Target, antibiotic biosynthesis monooxygenase from Enterobacterales: MSVYIIASLTADPKAIKSIEPVLKELINKSRLENGCVRYDAFLGEKSVTFVEEWTSVDALNQHEKTIHFQALVLEIEKNNMGIEVNFVQSLM

Starting nanobody, numbered sequentially along the chain: QVQLQESGGGLVQPGGSLRLSCAASGDVSSIERLGWYRQSPGKQRELVATIFSDGDTWHVYSVKGRFTISRENAKNAWYLQMNSLKPEDTGVYYCHALDSDARNSWGQGTQVTVSS

Predicted complex (target, then binder):
Amino acid sequence: MSVYIIASLTADPKAIKSIEPVLKELINKSRLENGCVRYDAFLGEKSVTFVEEWTSVDALNQHEKTIHFQALVLEIEKNNMGIEVNFVQSLM
Amino acid sequence: QVQLQESGGGLVQPGGSLRLSCAASGDVSSIERLGWYRQSPGKQRELVATIFSDGDTWHVYSVKGRFTISRENAKNAWYLQMNSLKPEDTGVYYCHALDSDARNSWGQGTQVTVSS
Repeated sequence: MSVYIIASLTADPKAIKSIEPVLKELINKSRLENGCVRYDAFLGEKSVTFVEEWTSVDALNQHEKTIHFQALVLEIEKNNMGIEVNFVQSLM
Repeated sequence: QVQLQESGGGLVQPGGSLRLSCAASGDVSSIERLGWYRQSPGKQRELVATIFSDGDTWHVYSVKGRFTISRENAKNAWYLQMNSLKPEDTGVYYCHALDSDARNSWGQGTQVTVSS
């Protein structure tokens, strides 16, 4: 069963810019993972919105153990950023 | 489908300890991962710790060494042992499960208040 995620990272624009290399590494590495169908990120004024699709929950679980995922989580914590993760369903 | 219920929150002094429990019912064998999240006043819900179906665990840096997520298979229960509590740990704590069909479930939350 595919897993669909919409996640939002909220922070000051300067904080978001400061972690841009970590965000780009996350996107590039995630797209290479087995089971990653989609990994897109969209920049807002004070936010980054991720749209993700994984072929299975196991694929998502392996993703969350990766160095590139854990690097983002560390930056979120260091910069006291807001994060919301929504597990959603495809309309179609 | 899975239903989750948290318990064990309360008022505690800085440096104290609490153990949160998450009891699961329904199709519990389908749970692929369970996480503890917290929501502080005025903030979005943030991840605290995750336990995966293979038994691996992960904790955010701010709670590493202080909090421990665990599972008791015989009781279909998960726990968050919280030690060395700080005022910034104050918030509503939720458990969240994702099952093999990619359905997610949230508990109702339990209040943790760390205050002198």

All structures and binding effects described here come from computer prediction, not laboratory measurement.

## Trial 1: E32->I

The binder's E32, in CDR1, rests against target V57 and hydrogen-bonds through its backbone to target N61. Upon E32->I, the complex is predicted to form far less readily. No reliable binding pose emerges, leaving the cause unclear.

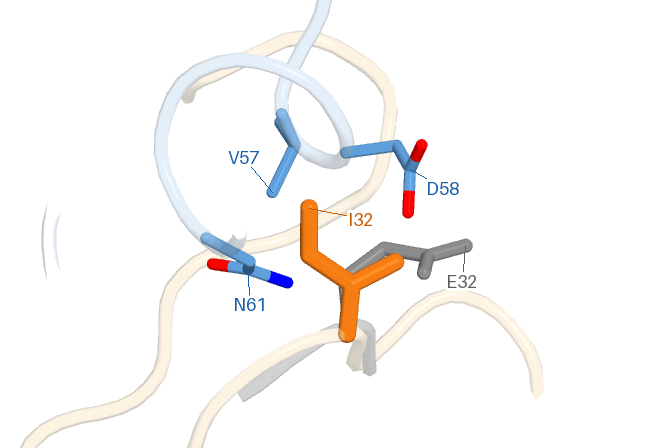
E32->I overlaid on the earlier pose near target V57, D58 and N61, with the old side chain gray, the new one orange and target residues blue. Only one of the repeated predictions is pictured each time, with dashes for its possible hydrogen bonds; some don't hold up in repeat predictions, and the text doesn't count them.

## Trial 2: E32->I + R33->W

The same change is paired with one at R33, which touches target V57 and N61 and forms a salt bridge with E64. Under E32->I + R33->W, the modelled interface becomes much weaker, again without a dependable pose. Tryptophan cannot form the salt bridge, but E32->I alone may explain the loss.

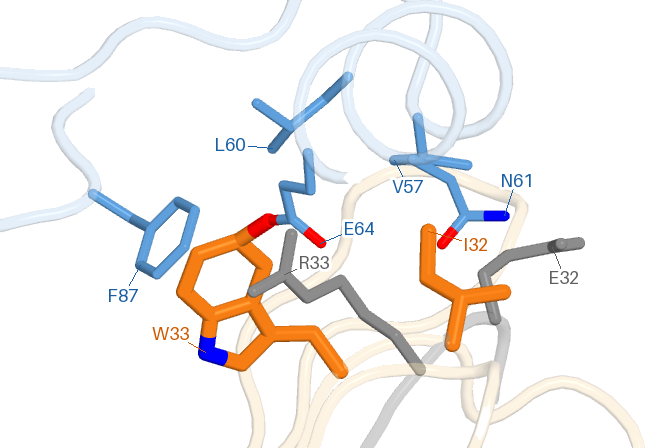
E32->I + R33->W near target V57, N61 and E64.

## Trial 3: F52->Y

In CDR2, F52 lies against N61 and K65 on a target helix. The predicted interaction between the target and the F52->Y variant benefits, making it the current lead. Tyrosine touches target N61 and E64, and its added hydroxyl can account for a new hydrogen bond to E64. This may outweigh contacts lost with target V73, L74 and E77.

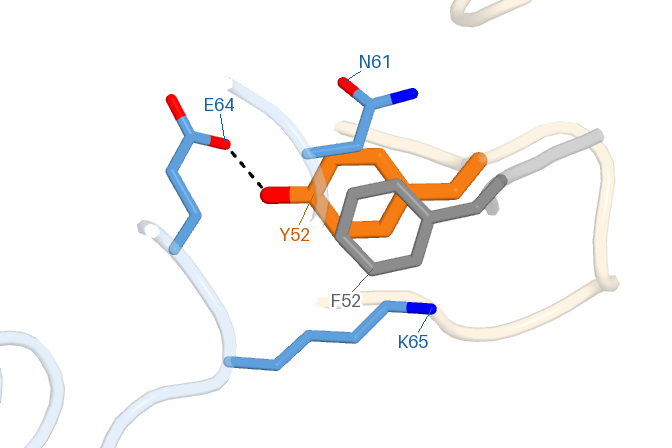
F52->Y near target N61, E64 and K65.

## Trial 4: R33->K + W58->F

In the current lead, R33 bonds to target N61 and E64, while W58 in CDR2 only grazes target E64. In terms of predicted binding, R33->K + W58->F is a large improvement, and both changes are carried forward.

The binder shifts position. K33 keeps the salt bridge, F58 settles against target Q70 and V73, and framework V60 reaches target E77. The smaller ring may fit this helical surface better, although this trial cannot separate the two changes.

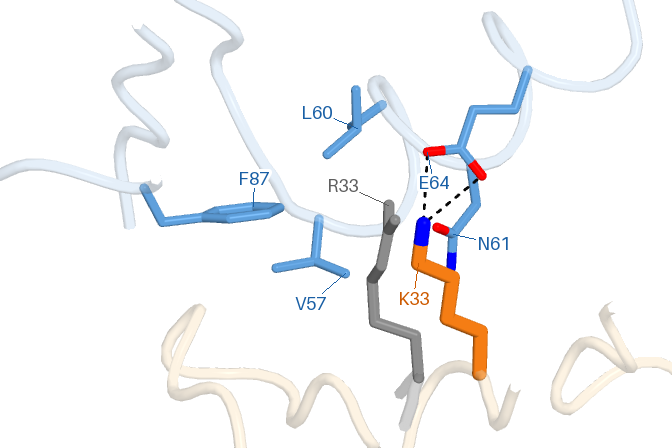
R33->K near target V57, N61 and E64.

## Trial 5: D54->Q

D54 in CDR2 forms a salt bridge with target K65. Upon D54->Q, the complex is expected to form much less readily. Glutamine only brushes target D58 and Q62, and the binder's E32 loses its backbone hydrogen bond. A neutral amide is probably a poor substitute for a negative charge beside lysine.

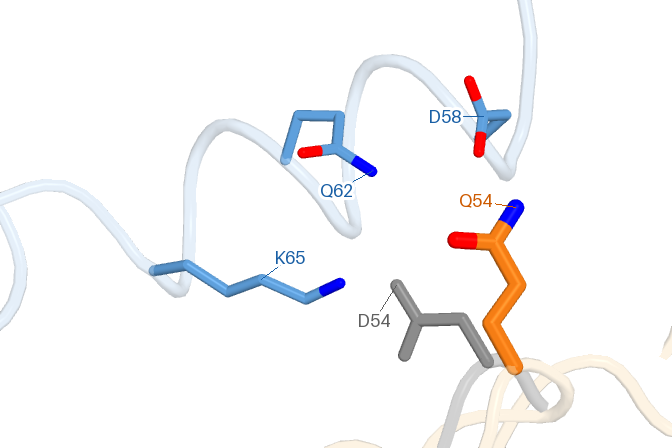
D54->Q near target D58, Q62 and K65.

## Trial 6: K33->R + L98->V

K33 pairs with target E64, and L98 in CDR3 nestles against target V57 and F87. Under K33->R + L98->V, the computed interface becomes far weaker. Both positions keep these partners and R33 also touches target N61, though binder V60 loses target E77. Shorter valine may fill the hydrophobic patch less well, or arginine may fit poorly, but the contacts do not settle it.

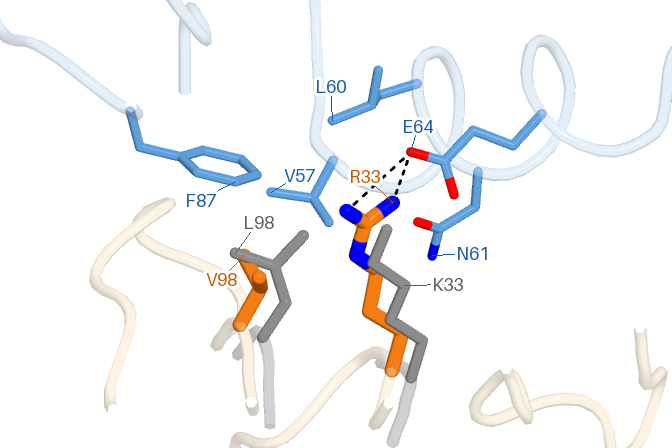
K33->R + L98->V near target V57, E64 and F87.

## Trial 7: K33->D + A102->V

K33 supplies the positive charge facing target E64, while A102 in CDR3 touches V3 on a target strand. The modelled interaction with the K33->D + A102->V variant suffers badly, and no convincing pose is found. Aspartate could repel target E64 and valine could crowd target V3, but neither change is tested alone.

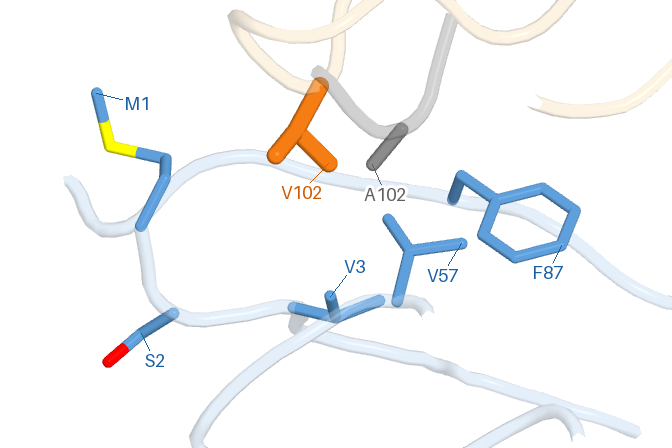
A102->V near target M1, S2 and V3.

## Trial 8: Y52->F

Y52 touches target N61 and K65 and hydrogen-bonds to E64. In terms of predicted binding, Y52->F is an improvement. The variant becomes the current lead, keeping K33 and F58.

Phenylalanine lies against all three target residues without the hydrogen bond. The hydroxyl that helped alongside R33 and W58 apparently no longer suits the altered interface. A change is therefore worth revisiting once its surroundings differ.

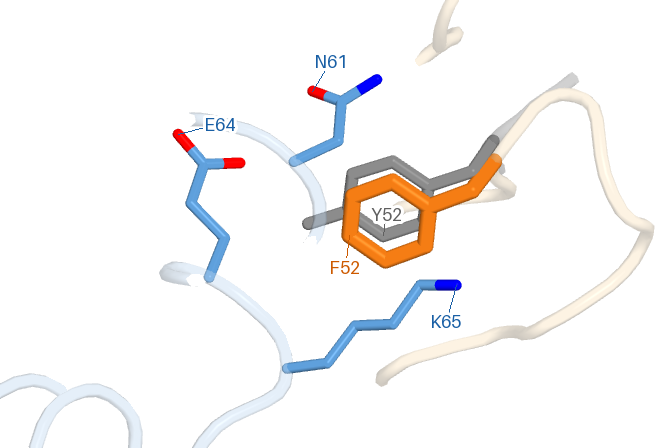
Y52->F near target N61, E64 and K65.

## Trial 9: K33->R + S100->D

K33 now touches target N61 as well as pairing with E64, and S100 in CDR3 skims target V57. Upon K33->R + S100->D, the complex is predicted to form less readily. R33 keeps the salt bridge and adds a hydrogen bond to target N61, while D100 scarcely reaches target M1. Further contacts appear with target V73 and F87, so lost contacts do not explain the decline.

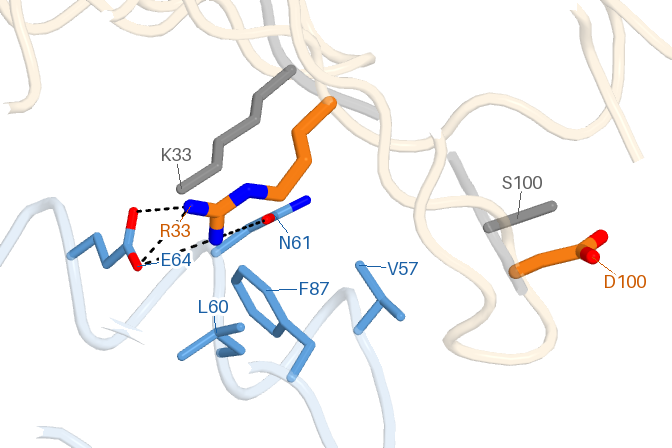
K33->R + S100->D near target V57, N61 and E64.

## Trial 10: D99->S

D99 in CDR3 makes only marginal contact with target V57. Under D99->S, the modelled interface becomes neither appreciably stronger nor weaker, and the current lead is kept. Serine is just as peripheral, suggesting that this side chain contributes little.

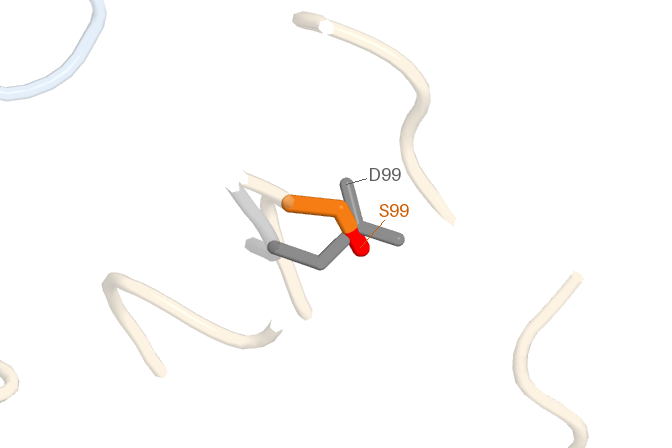
D99->S, with no target residue close enough to be drawn.

## Trial 11: L98->R

L98 sits between target V57 and F87. The predicted interaction with the L98->R variant suffers. Arginine touches target L60 and F87, hydrogen-bonds to N61 and forms a salt bridge with E64. However, it leaves target V57, and binder E32 loses its backbone bond. The new polar links probably fail to repay the cost of placing a charge on a hydrophobic patch.

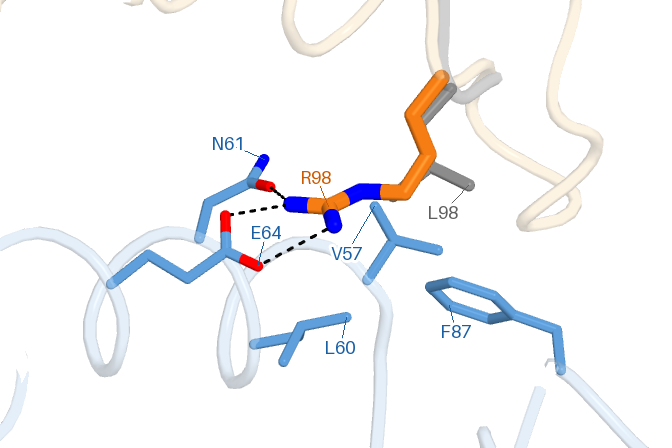
L98->R near target V57, L60, N61, E64 and F87.

## Trial 12: K33->F

K33 lies along target N61 and pairs with E64. In terms of predicted binding, K33->F is a large step backward, yielding no trustworthy pose. This single change suggests that a bulky, uncharged ring cannot replace a flexible, positive side chain here.

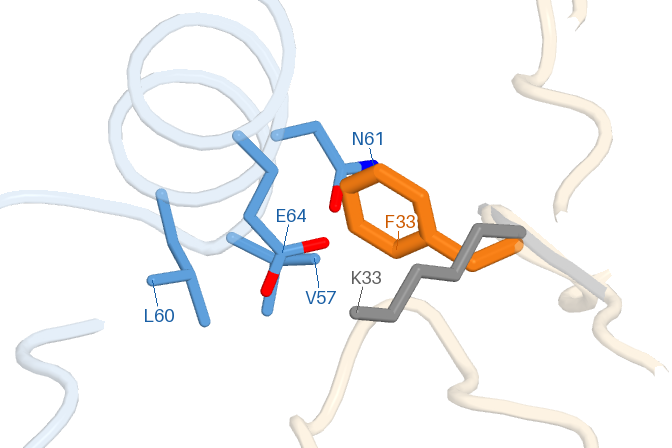
K33->F overlaid on the earlier pose near target N61 and E64.

## Trial 13: F52->G

The F52 ring covers target N61, E64 and K65. Upon F52->G, the complex is expected to form far less readily, and its pose is uncertain. Removing the side chain likely leaves a gap and may also loosen CDR2.

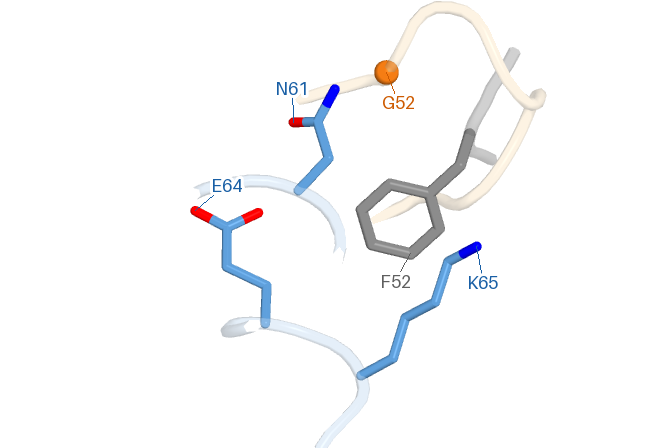
F52->G near target N61, E64 and K65.

## Trial 14: F52->D

The same ring, spanning target N61, E64 and K65, is exchanged for an acid. Under F52->D, the computed interface becomes much weaker. Aspartate touches target N61 and gains a salt bridge with K65, but the binder moves, losing its packing against target Q70 and L74. Broad aromatic contact seems to matter more here than another charge pair.

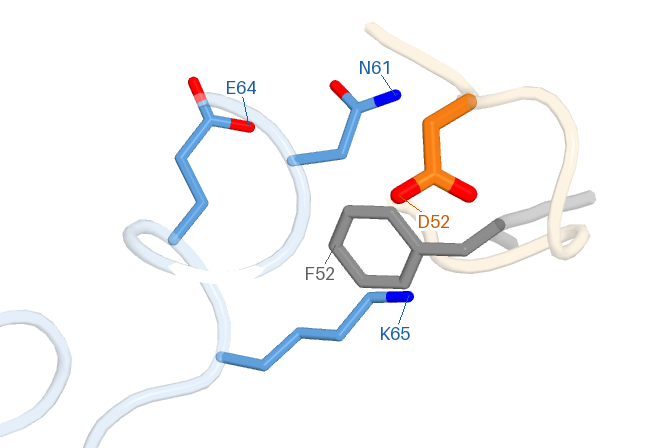
F52->D near target N61, E64 and K65.

## Trial 15: F58->W

F58 rests on target Q70 and V73. The modelled interaction with the F58->W variant suffers greatly. Tryptophan keeps target V73 but loses Q70, perhaps because its larger ring cannot seat as well. This isolated reversal suggests that F58 contributed to the gain in trial 4.

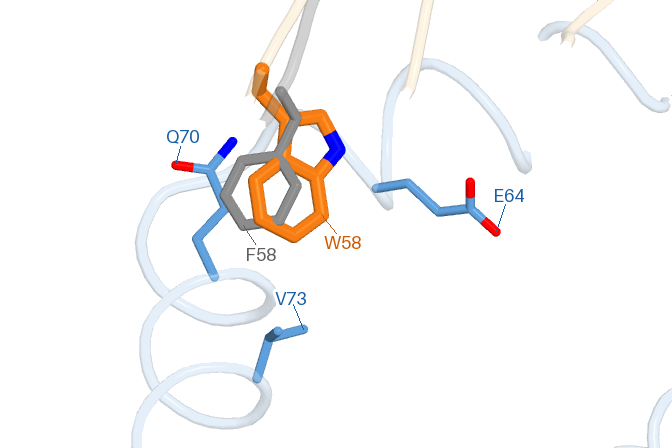
F58->W near target E64, Q70 and V73.

## Trial 16: E32->I + K33->R

E32 touches target V57 and bonds through its backbone to N61, while K33 engages target N61 and E64. In terms of predicted binding, E32->I + K33->R falls far behind the current lead. R33 keeps lysine's partners and I32 still touches target V57, but the backbone hydrogen bond disappears. Branched isoleucine may disturb the loop's shape, which would fit its earlier results, though arginine may share the blame.

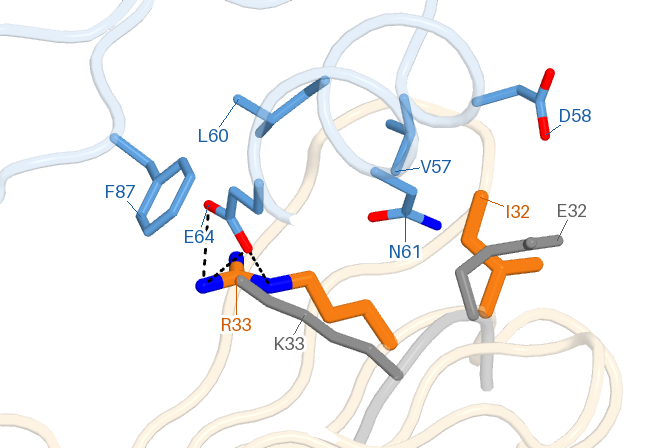
E32->I + K33->R near target V57, N61 and E64.

## What the predictions favor

The best design comes from trial 8. It differs from the start by R33->K + W58->F and is predicted to bind far better, with a confidently modelled interface.

Final sequence: QVQLQESGGGLVQPGGSLRLSCAASGDVSSIEKLGWYRQSPGKQRELVATIFSDGDTFHVYSVKGRFTISRENAKNAWYLQMNSLKPEDTGVYYCHALDSDARNSWGQGTQVTVSS

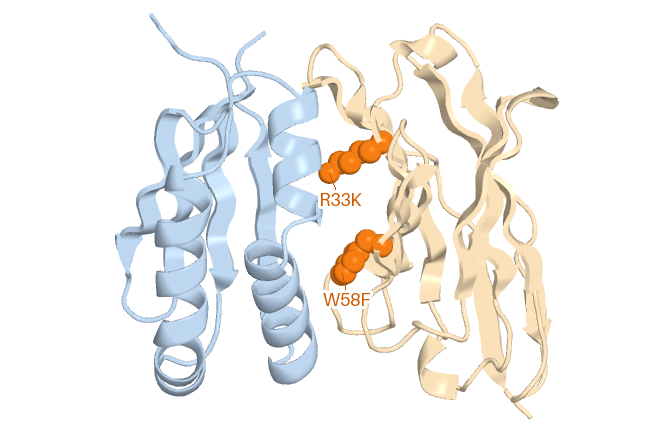
The final complex, with the target pale blue, the binder pale orange and side chains that differ from the start as orange spheres.

Along the target's helical surface from V57 to K65, the predictions favor a positive charge at binder position 33 facing target E64, an aromatic ring at 52, and aspartate at 54, which joins binder D56 in pairing with target K65. Lysine appears preferable to arginine at 33, although that swap is never tested alone. Binder E32 is best retained, along with its backbone bond to target N61.

The hydrophobic contacts favor moderate size: phenylalanine at binder position 58 against target Q70 and V73, and leucine at 98 against target V57 and F87. Framework residues 60 to 62, never varied here, extend the interface to target L74 and E77, while binder position 99 tolerates serine.

The predictions argue against isoleucine at 32, losing the charges at 33 or 54, removing the ring at 52, tryptophan at 58, and trading the packing of L98 for extra polar bonds.